# Mutating a nanobody against ENPP4

The target was human ENPP4, an enzyme of the ectonucleotide pyrophosphatase/phosphodiesterase family.

Target sequence: LPPKLLLVSFDGFRADYLKNYEFPHLQNFIKEGVLVEHVKNVFITKTFPNHYSIVTGLYEESHGIVANSMYDAVTKKHFSDSNDKDPFWWNEAVPIWVTNQLQENRSSAAAMWPGTDVPIHDTISSYFMNYNSSVSFEERLNNITMWLNNSNPPVTFATLYWEEPDASGHKYGPEDKENMSRVLKKIDDLIGDLVQRLKMLGLWENLNVIITSDHGMTQCSQDRLINLDSCIDHSYYTLIDLSPVAAILPKINRTEVYNKLKNCSPHMNVYLKEDIPNRFYYQHNDRIQPIILVADEGWTIVLNESSQKLGDHGYDNSLPSMHPFLAAHGPAFHKGYKHSTINIVDIYPMMCHILGLKPHPNNGTFGHTKCLLVDQWCI

Starting nanobody: EVQLVESGGGVVQPGRSLRLSCAASGFTFSSYGMHWVRQAPGKGLEWIGNINHGGSTFYNPSLKSLVTISRDDSTNTLYLQMNSLRAEDTAIYYCARDYWGESRTLYFDYWGKGTLVTVSS

Predicted structure:
């Protein structure tokens, strides 16, 4: 029988929430499985790029989803998280659910994971939900478990996405203990419901489950604003994305735009595309604009206005506040093992190994995750 | 200060049409995408659709045939046209300013106070 894997993401679940809040259900999950305390995600530390990096094992420049807001100058196409259906954006990589479904006697299922309601390389999961944020976690879970239990050919790979704690993290900020405690308690209850449902349906013993996230969250403030309008007139550029990584398409000479921006704020780095630090692996794609602005942690780039954001993400991927965690349980995983750090791109080759799939060329390193797996020699 | 003020709500009969407005002030309206979101009694928030700064519109697939979003940058006004209204369209309707790619979480940095639409015979 082919092994089965359920990949779950709770958007914006910062790694240190595990240490700073109570998670009886998630801690039980971890106790009987594995924990990776920090996952170093990809730059920029935004939702769509990191979700696609998990399922492709590729840096953003290689898979082509380089931000939540993108522009392609040749085709004049716009991408956003509410305008994400054009396969054009997704076809620079092959996500694991496509590879899985193309295997004989296998299918894939999806509940809301970014990209799963788009046909990629003319392939869409046999079972999927069109994205709709008003659909409850319970309904998403009901569909996923029904498909895992009752499908022919059998569903061997499934994804499940939930929007919290990202939404609340933006609204309250990660330092609001009262509100974040309430939000995170609800998420822990959802994890408890997930595990209980899998047990009740007889799926728990033979299903591998990964619970992870795409990024963390950092505190923002009205005292930490960078007013872009004070440095440059709107007429000199087209704005593709704003904060905390602004994407600038010059309308005039690029060097002139750069010179107007370079001294705008000591709390912002201004990069010509070729000068973006190599450690970001964020240069070699036409969707990356000629100039990017990278705010320091906790700073917000604005257009001559205040901001209501109390939390944000998208910052430098070296920041611990941007890192999610990974927990896993199932027949492929050790019991009670903790690991300090992996790269988010490492998750893909590990998942391919668990599923017996040949990974496409990618940036992950199987060796980084082999200690999580019972079938691997770990020294 | 950023403000969003919805208007045009009220009681309307099933099968009728209604146009809502959202007056924006305190920011460069033409530089931002704008969204409509609704909340029916006892229900969660439901995203209706958006219009980006270039005027392109995108809609919740379940509502696509029933709604049209437009904007007038010269008057800083966002519009929602709703057709063939049903009792299930009874809700508070909010306009919201685009969060630059964060619309999936339905958290936007500025929201209006909402306008109530009641569809009843």
């Amino acid at each position: 029988l082919p092994p089965k894997l359920l990949l779950v993401s709770f958007d914006g679940f910062r790694a240190d929430y595990l240490k700073n809040y109570e998670f009886p259900h998630l801690q039980n999950f971890i106790k009987e499985g594995v924990l990776v305390e920090h996952v170093k995600n990809v730059f920029i530390t935004k939702t769509f790029p990191n979700h696609y990096s998990i399922v492709t094992g590729l840096y953003e420049e290689s898979h082509g989803i380089v931000a939540n807001s993108m522009y392609d100058a040749v085709t004049k196409k716009h991408f956003s998280d509410s305008n994400d259906k054009d396969p054009f954006w997704w076809n620079e990589a092959v996500p694991i659910w496509v590879t899985n479904q193309l295997q004989e006697n296998r299918s894939s299922a999806a509940a809301m994971w970014p990209g799963t309601d788009v046909p990629i390389h003319d392939t869409i999961s046999s079972y999927f939900m069109n994205y709709n944020s008003s659909v409850s976690f319970e309904e998403r879970l009901n569909n996923i478990t029904m498909w895992l239990n009752n499908s022919n050919p059998p569903v061997t790979f499934a994804t499940l996405y939930w929007e919290e704690p990202d939404a609340s993290g933006h609204k309250y900020g990660p330092e609001d203990k009262e509100n974040m405690s309430r939000v995170l308690k609800k998420i822990d209850d959802l994890i408890g419901d997930l595990v209980q449902r899998l047990k009740m349906l007889g799926l728990w013993e033979n299903l591998n489950v990964i619970i992870t996230s795409d990024h963390g969250m950092t505190q923002c403030s009205q005292d930490r604003l960078i007013n872009l309008d004070s440095c440059i007139d709107h007429s000199y550029y087209t704005l593709i994305d704003l904060s905390p990584v602004a994407a600038i398409l010059p309308k005039i000479n690029r060097t002139e735009v750069y010179n107007k921006l370079k001294n705008c704020s000591p709390h912002m780095n201004v990069y010509l595309k070729e000068d973006i630090p190599n450690r970001f692996y964020y240069q070699h794609n036409d969707r990356i604009q000629p100039i990017i602005l990278v705010a320091d942690e906790g700073w917000t780039i604005v257009l001559n206005e205040s901001s209501q954001k109390l939390g944000d993400h998208g910052y430098d991927n070296s920041l611990p506040s941007m890192h999610p965690f990974l927990a896993a349980h199932g027949p492929a995983f050790h019991k009670g093992y903790k690991h300090s750090t992996i790269n988010i791109v490492d998750i893909y080759p590990m998942m391919c190994h668990i599923l017996g799939l040949k990974p496409h060329p990618n940036n992950g390193t199987f060796g980084h995750t082999k200690c999580l797996l019972v079938d691997q020699w770990c020294i | 200060e950023v403000q969003l003020v919805e208007s045009g709500g009220g009681v309307v009969q099933p099968g009728r049409s209604l146009r809502l407005s959202c007056a924006a002030s305190g920011f460069t309206f033409s530089s931002y995408g704008m969204h409509w979101v609704r909340q029916a009694p006892g229900k969660g928030l439901e995203w209706i659709g958006n219009i980006n700064h270039g005027g392109s519109t995108f809609y919740n697939p379940s509502l696509k045939s029933l709604v049209t979003i437009s904007r007038d940058d010269s008057t800083n006004t966002l519009y929602l046209q709703m057709n063939s209204l049903r009792a299930e369209d009874t809700a508070i309707y909010y306009c919201a300013r685009d969060y630059w790619g964060e619309s999936r979480t339905l958290y936007f940095d500025y929201w209006g106070k909402g306008t109530l639409v009641t569809v009843s015979s």

Residues are numbered sequentially along each chain, not by an antibody scheme. All structures and binding changes described here were predicted by computation, and none was observed experimentally.

The site on the target included a polar stretch from H78 to D84, a largely hydrophobic patch from L239 to L242, and a charged region where K46 and K309 lay near D166 and D312. The nanobody's CDR3 loop made most of the starting contacts, with CDR2 beside the polar stretch and CDR1 near target L303. Each step mutated the current lead, the best design up to that point.

## 1. N52Y

In CDR2, N52 had no stable contact with the target. Replacing it with tyrosine gave a predicted loss, and the starting design remained the lead. Y52 hydrogen-bonded to target S80, S82 and N83, but binder W47, Y99 and G101 lost contacts, which may have outweighed the new bonds.

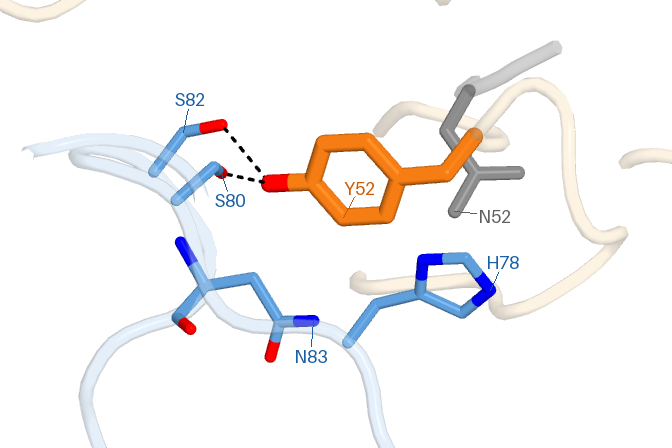
N52Y near target H78, S80, S82 and N83, with the old side chain gray, the new one orange and target residues blue. Throughout, dashed lines are the polar contacts of just the one model drawn; the description keeps to bonds found in a majority of the models.

## 2. F58Q, D109Y

F58 in CDR2 rested against target N83, while D109 in CDR3 grazed Q308. Computed binding went down sharply, and both mutations were dropped. The complex could not be modelled reliably, so no contacts were available to explain the loss.

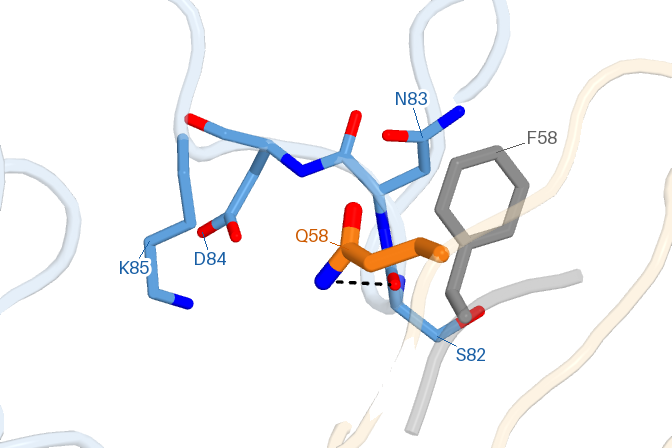
F58Q beside target S82, N83, D84 and K85.

## 3. N52Y, S103A

N52Y was paired with a mutation of CDR3 residue S103, which hydrogen-bonded to target D81. Predicted binding was essentially unchanged, and the lead stood. A103 packed against target F48, N68 and D81. Compared with step 1, alanine appeared to offset the cost of the tyrosine, perhaps because a methyl group suited the surface around F48.

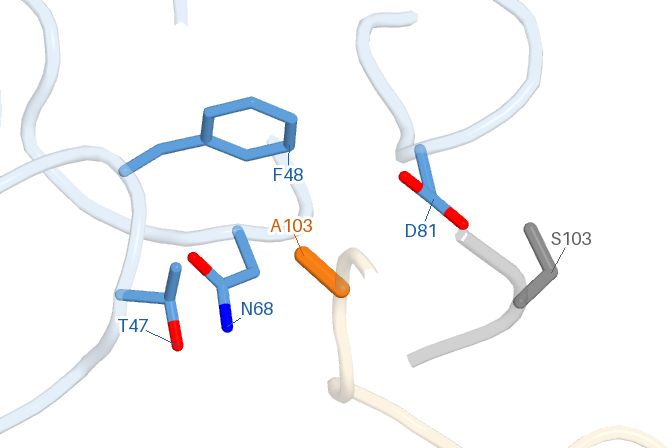
S103A near target T47, F48, N68 and D81, with the old binder laid onto the new pose.

## 4. N52Y, F58Y, S103A

The same pair was joined by F58Y, which added a hydroxyl to the ring lying on target N83. The modelled interface improved, and this triple mutant became the current lead.

The pose shifted. Y58 hydrogen-bonded to the backbone of target H78, both new tyrosines packed against that histidine, and A103 reached target T47. Only F58Y distinguished this design from step 3, so its hydroxyl probably helped anchor the new pose.

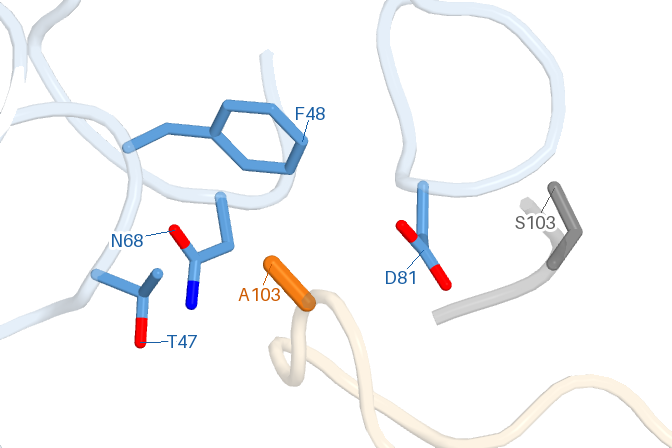
S103A among target T47, F48, N68 and D81, with the old binder superimposed on the new pose.

## 5. Y58N, R97N, E102Y, R104T

This step replaced Y58, on target H78 and N83, and three charged CDR3 residues. R97 formed a salt bridge with target E305, E102 with K46 and K309, and R104 with D81 and D84. The predicted loss was large, and the lead was retained. No dependable pose emerged. Removing so much charge pairing was a plausible cause, but no single mutation could be blamed.

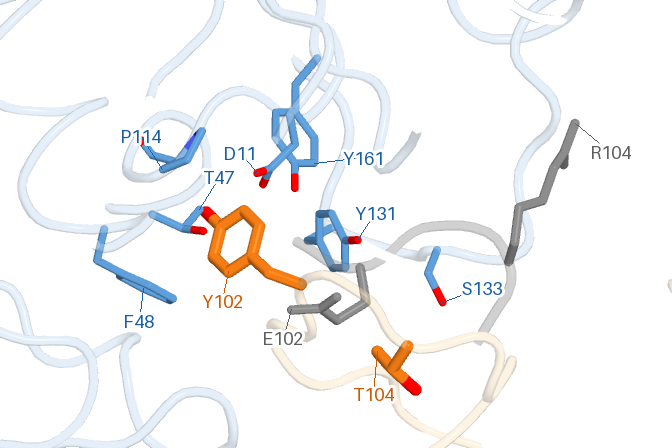
E102Y and R104T near target T47, F48, Y131 and Y161, with the old binder laid onto the new pose.

## 6. S31M, N50Q, G101W

S31 in CDR1 brushed target H234 and L303, N50 in CDR2 brushed S82, and the backbone of G101 in CDR3 bonded to K46 and N68. Computed binding held level, so nothing was carried forward.

M31 packed around target H234, and Q50 hydrogen-bonded to S82. W101 settled onto the hydrophobic patch, but binder W100 lost its hold on L239 and I240 there. One tryptophan seemed to have partly displaced the other.

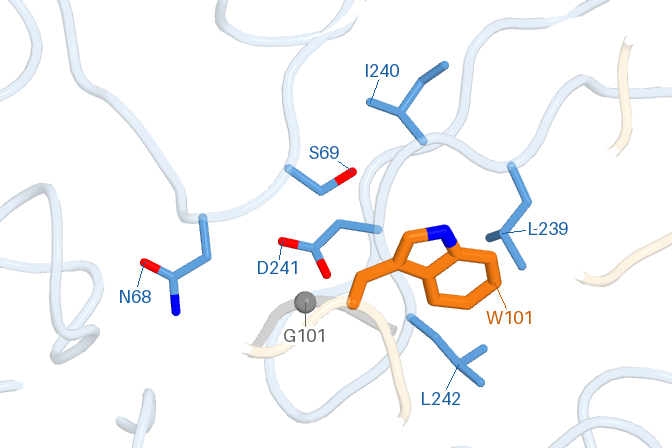
G101W beside target N68, S69 and L239 to L242.

## 7. S31K, G33A, G54S, L106S, Y107F

These mutations spanned all three loops. S31 lightly touched target H234 and L303, L106 skimmed Y131 and S133, and the others had no persistent partner. A slight predicted gain made this the current lead.

K31 packed against target H234, Y237 and L303 and bonded to the backbones of the first two, while S54 hydrogen-bonded to H78. The other new residues made little or no contact, leaving positions 31 and 54 the likelier, though unproven, contributors.

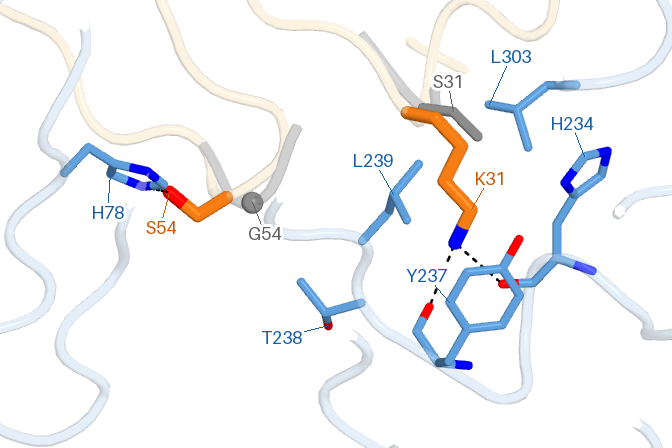
S31K and G54S with target H78, H234, Y237 and L303.

## 8. K31R, E102Q

K31 lay against target H234, Y237 and L303. E102 bonded to target H170 and K309 but sat close to the acidic D166 and D312. The double mutant was expected to be a stronger binder and took over as the lead.

R31 formed a salt bridge with target D229 and a hydrogen bond with Y237, while Q102 made only glancing contacts. The gain could have come from arginine's longer reach, from relief of charge repulsion at position 102, or from both.

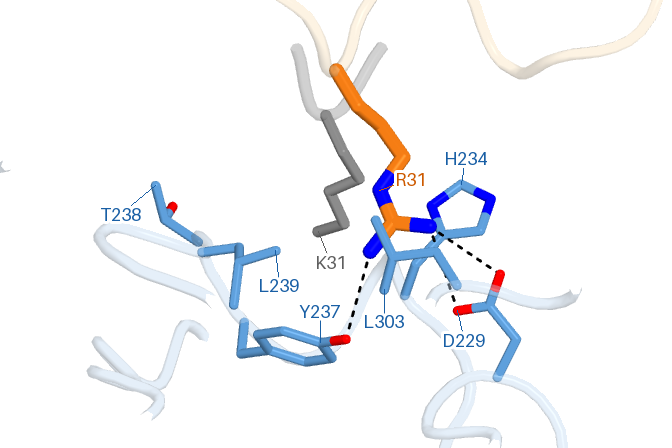
K31R near target D229, H234, Y237 and L303.

## 9. N50Q, Q102E

N50 made only faint contact with target S82, as did Q102 with N68, D81 and K309. Predicted binding was weaker, and the lead stayed. Q50 bonded to target S82 and E102 regained H170 and K309, but the glutamate again approached D312. Binder W100 and G101 also lost hydrogen bonds to target L239 and D241. These costs may have exceeded the value of the salt bridge.

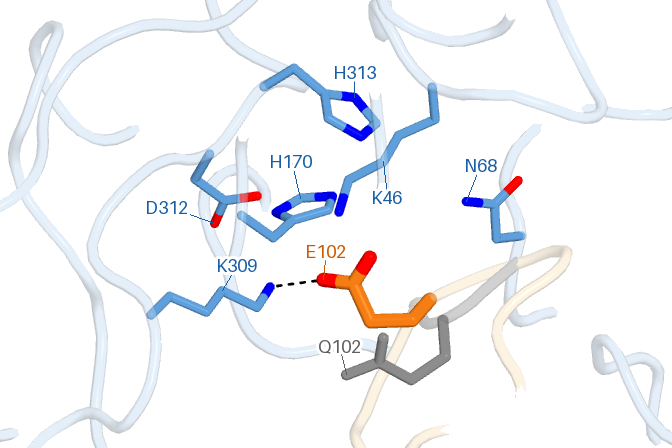
Q102E among target K46, H170, K309 and D312.

## 10. Q102E, T105E

The loosely engaged Q102 was mutated along with nearby T105, which grazed target D81. The modelled interface was about as good as before, and neither mutation was kept. E102 paired with target K309 and E105 packed against A167, but both lay near target acids, so attraction and repulsion may have cancelled.

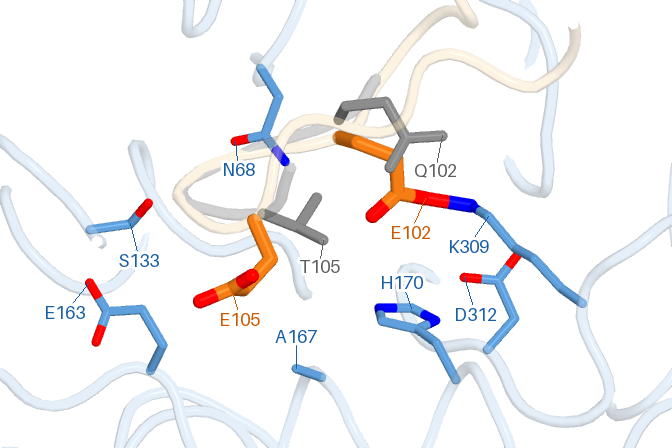
Q102E and T105E with target E163, A167, H170, K309 and D312.

## 11. A33S, Q102E

Here Q102E was combined with a mutation of CDR1 residue A33, which had no lasting target contact. The modelled interface deteriorated, leaving the lead in place. S33 found no partner either. As in step 9, E102 sat near target D312 and binder W100 lost its bond to L239. This cast suspicion on the glutamate, although an indirect effect of S33 remained possible.

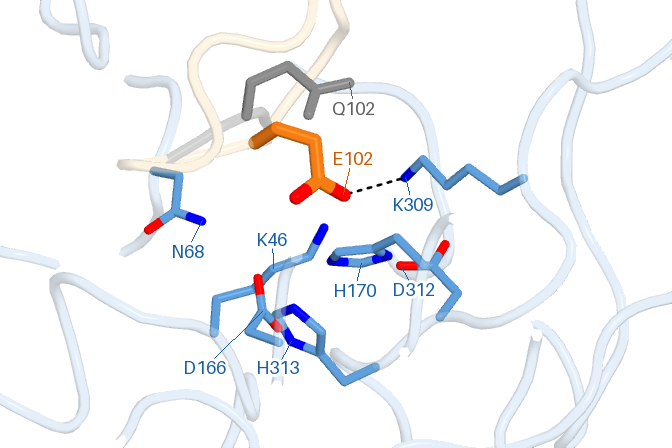
Q102E near target D166, H170, K309 and D312.

## 12. T28D, S54T, G55D, D98H, Q102E

T28 in CDR1 brushed target H234, and S54 hydrogen-bonded to H78. G55 in CDR2 and D98 in CDR3 had no stable target contacts, and Q102 had only light ones. Computed binding went up, and all five mutations entered the current lead.

T54 kept the bond to target H78 and added packing against Y71 and H78, while binder N50 and Y52 gained bonds to N83. D28, D55 and H98 made little or no contact, and E102 had its familiar mix of attraction and repulsion. A better-seated CDR2 was a plausible explanation, but no mutation was tested alone.

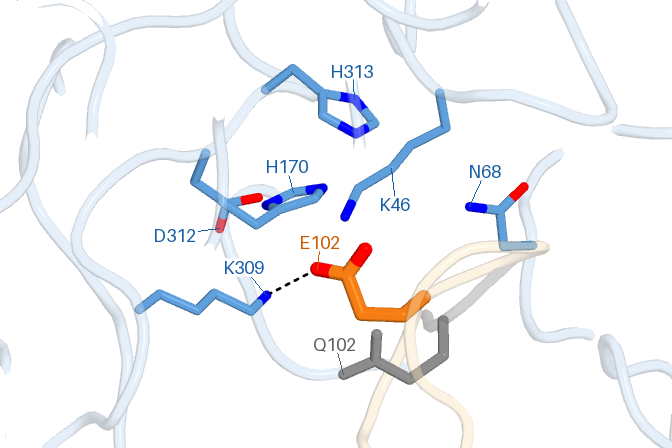
Q102E with target K46, N68, H170, K309 and D312.

## 13. Y52Q

Y52 packed against target H78 and N83 and hydrogen-bonded to S80 and N83. With glutamine there, the design was expected to be a much weaker binder, so tyrosine stayed.

Q52 kept only the packing on H78, and binder T54, S56 and Y58 all lost contacts. The ring that had been unfavorable alone in step 1 now appeared to support the whole loop, showing how a residue's value can depend on its neighbors.

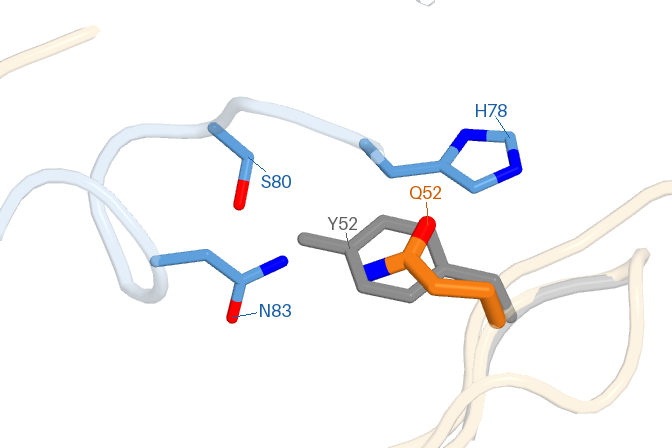
Y52Q beside target H78, S80 and N83.

## 14. D28T, S30H

Both CDR1 residues had only marginal contact with target H234. Predicted binding hardly moved, and the lead was unchanged. H30 packed against H234 while T28 had no steady partner, suggesting that extra contact at this edge was worth little.

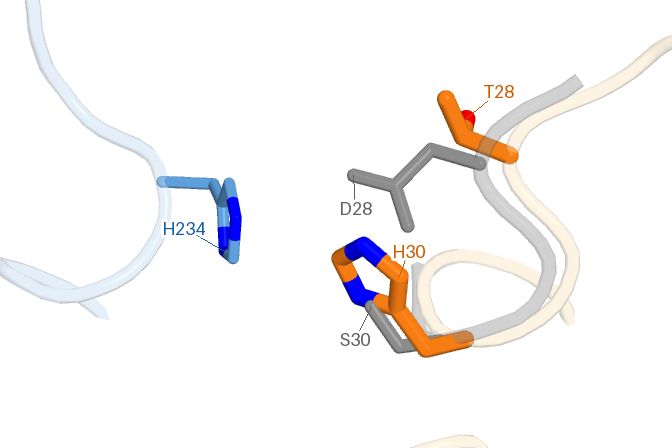
S30H and D28T near target H234.

## 15. D28T, H53P

D28 skimmed target H234, and H53 in CDR2 hydrogen-bonded to the backbone of L239. The result was a slight predicted loss, and both mutations were discarded. P53 lost that bond, and binder Y52 and T54 lost some packing. Because D28T had been tolerated in step 14, the rigid proline was the likelier cause.

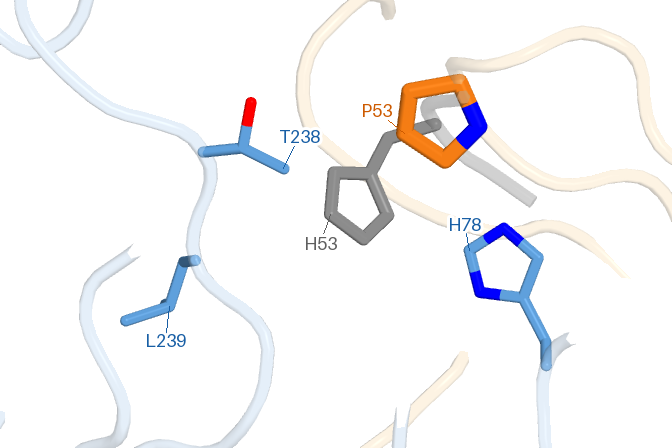
H53P near target H78, T238 and L239.

## The final design

The best design came from step 12, and its predicted binding was far stronger than that of the starting nanobody. It carried T28D, S31R, G33A, N52Y, G54T, G55D, F58Y, D98H, S103A, L106S and Y107F, and its interface was modelled with confidence.

Final sequence: EVQLVESGGGVVQPGRSLRLSCAASGFDFSRYAMHWVRQAPGKGLEWIGNIYHTDSTYYNPSLKSLVTISRDDSTNTLYLQMNSLRAEDTAIYYCARHYWGEARTSFFDYWGKGTLVTVSS

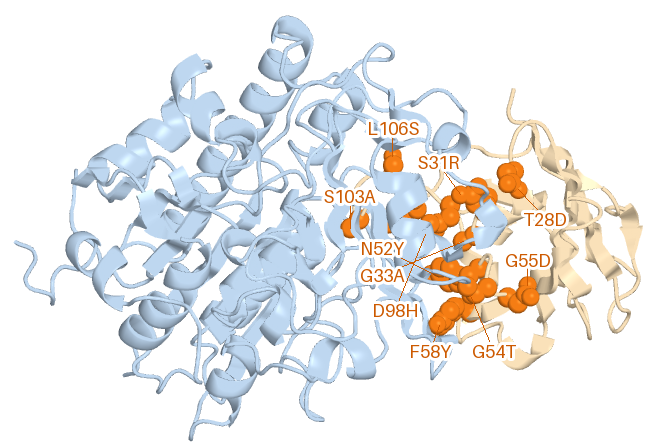
The final complex, with the target pale blue, the binder pale orange and side chains that differ from the start as orange spheres.

## What the target wants from a binder

The predictions most clearly favored tyrosines at binder positions 52 and 58 together, offering both rings and hydrogen bonds to the target's H78 to N83 stretch. They also favored a small, nonpolar alanine at 103 against target F48. Threonine at 54 beside target H78 and arginine at 31 opposite D229 appeared useful, though only tested alongside other mutations.

Every lead kept W100 for the hydrophobic patch, R97 for target E305, and R104 for target F48, D81 and D84. Position 102 was unresolved: it faced mixed charges, and both glutamate and glutamine occurred in leads.

The predictions argued against removing Y52 once CDR2 had settled around it, stripping the ring at 58 together with charged CDR3 residues, and, more mildly, placing proline at 53. Extra bulk at 101 and an added acid at 105 brought no predicted gain in the combinations tried.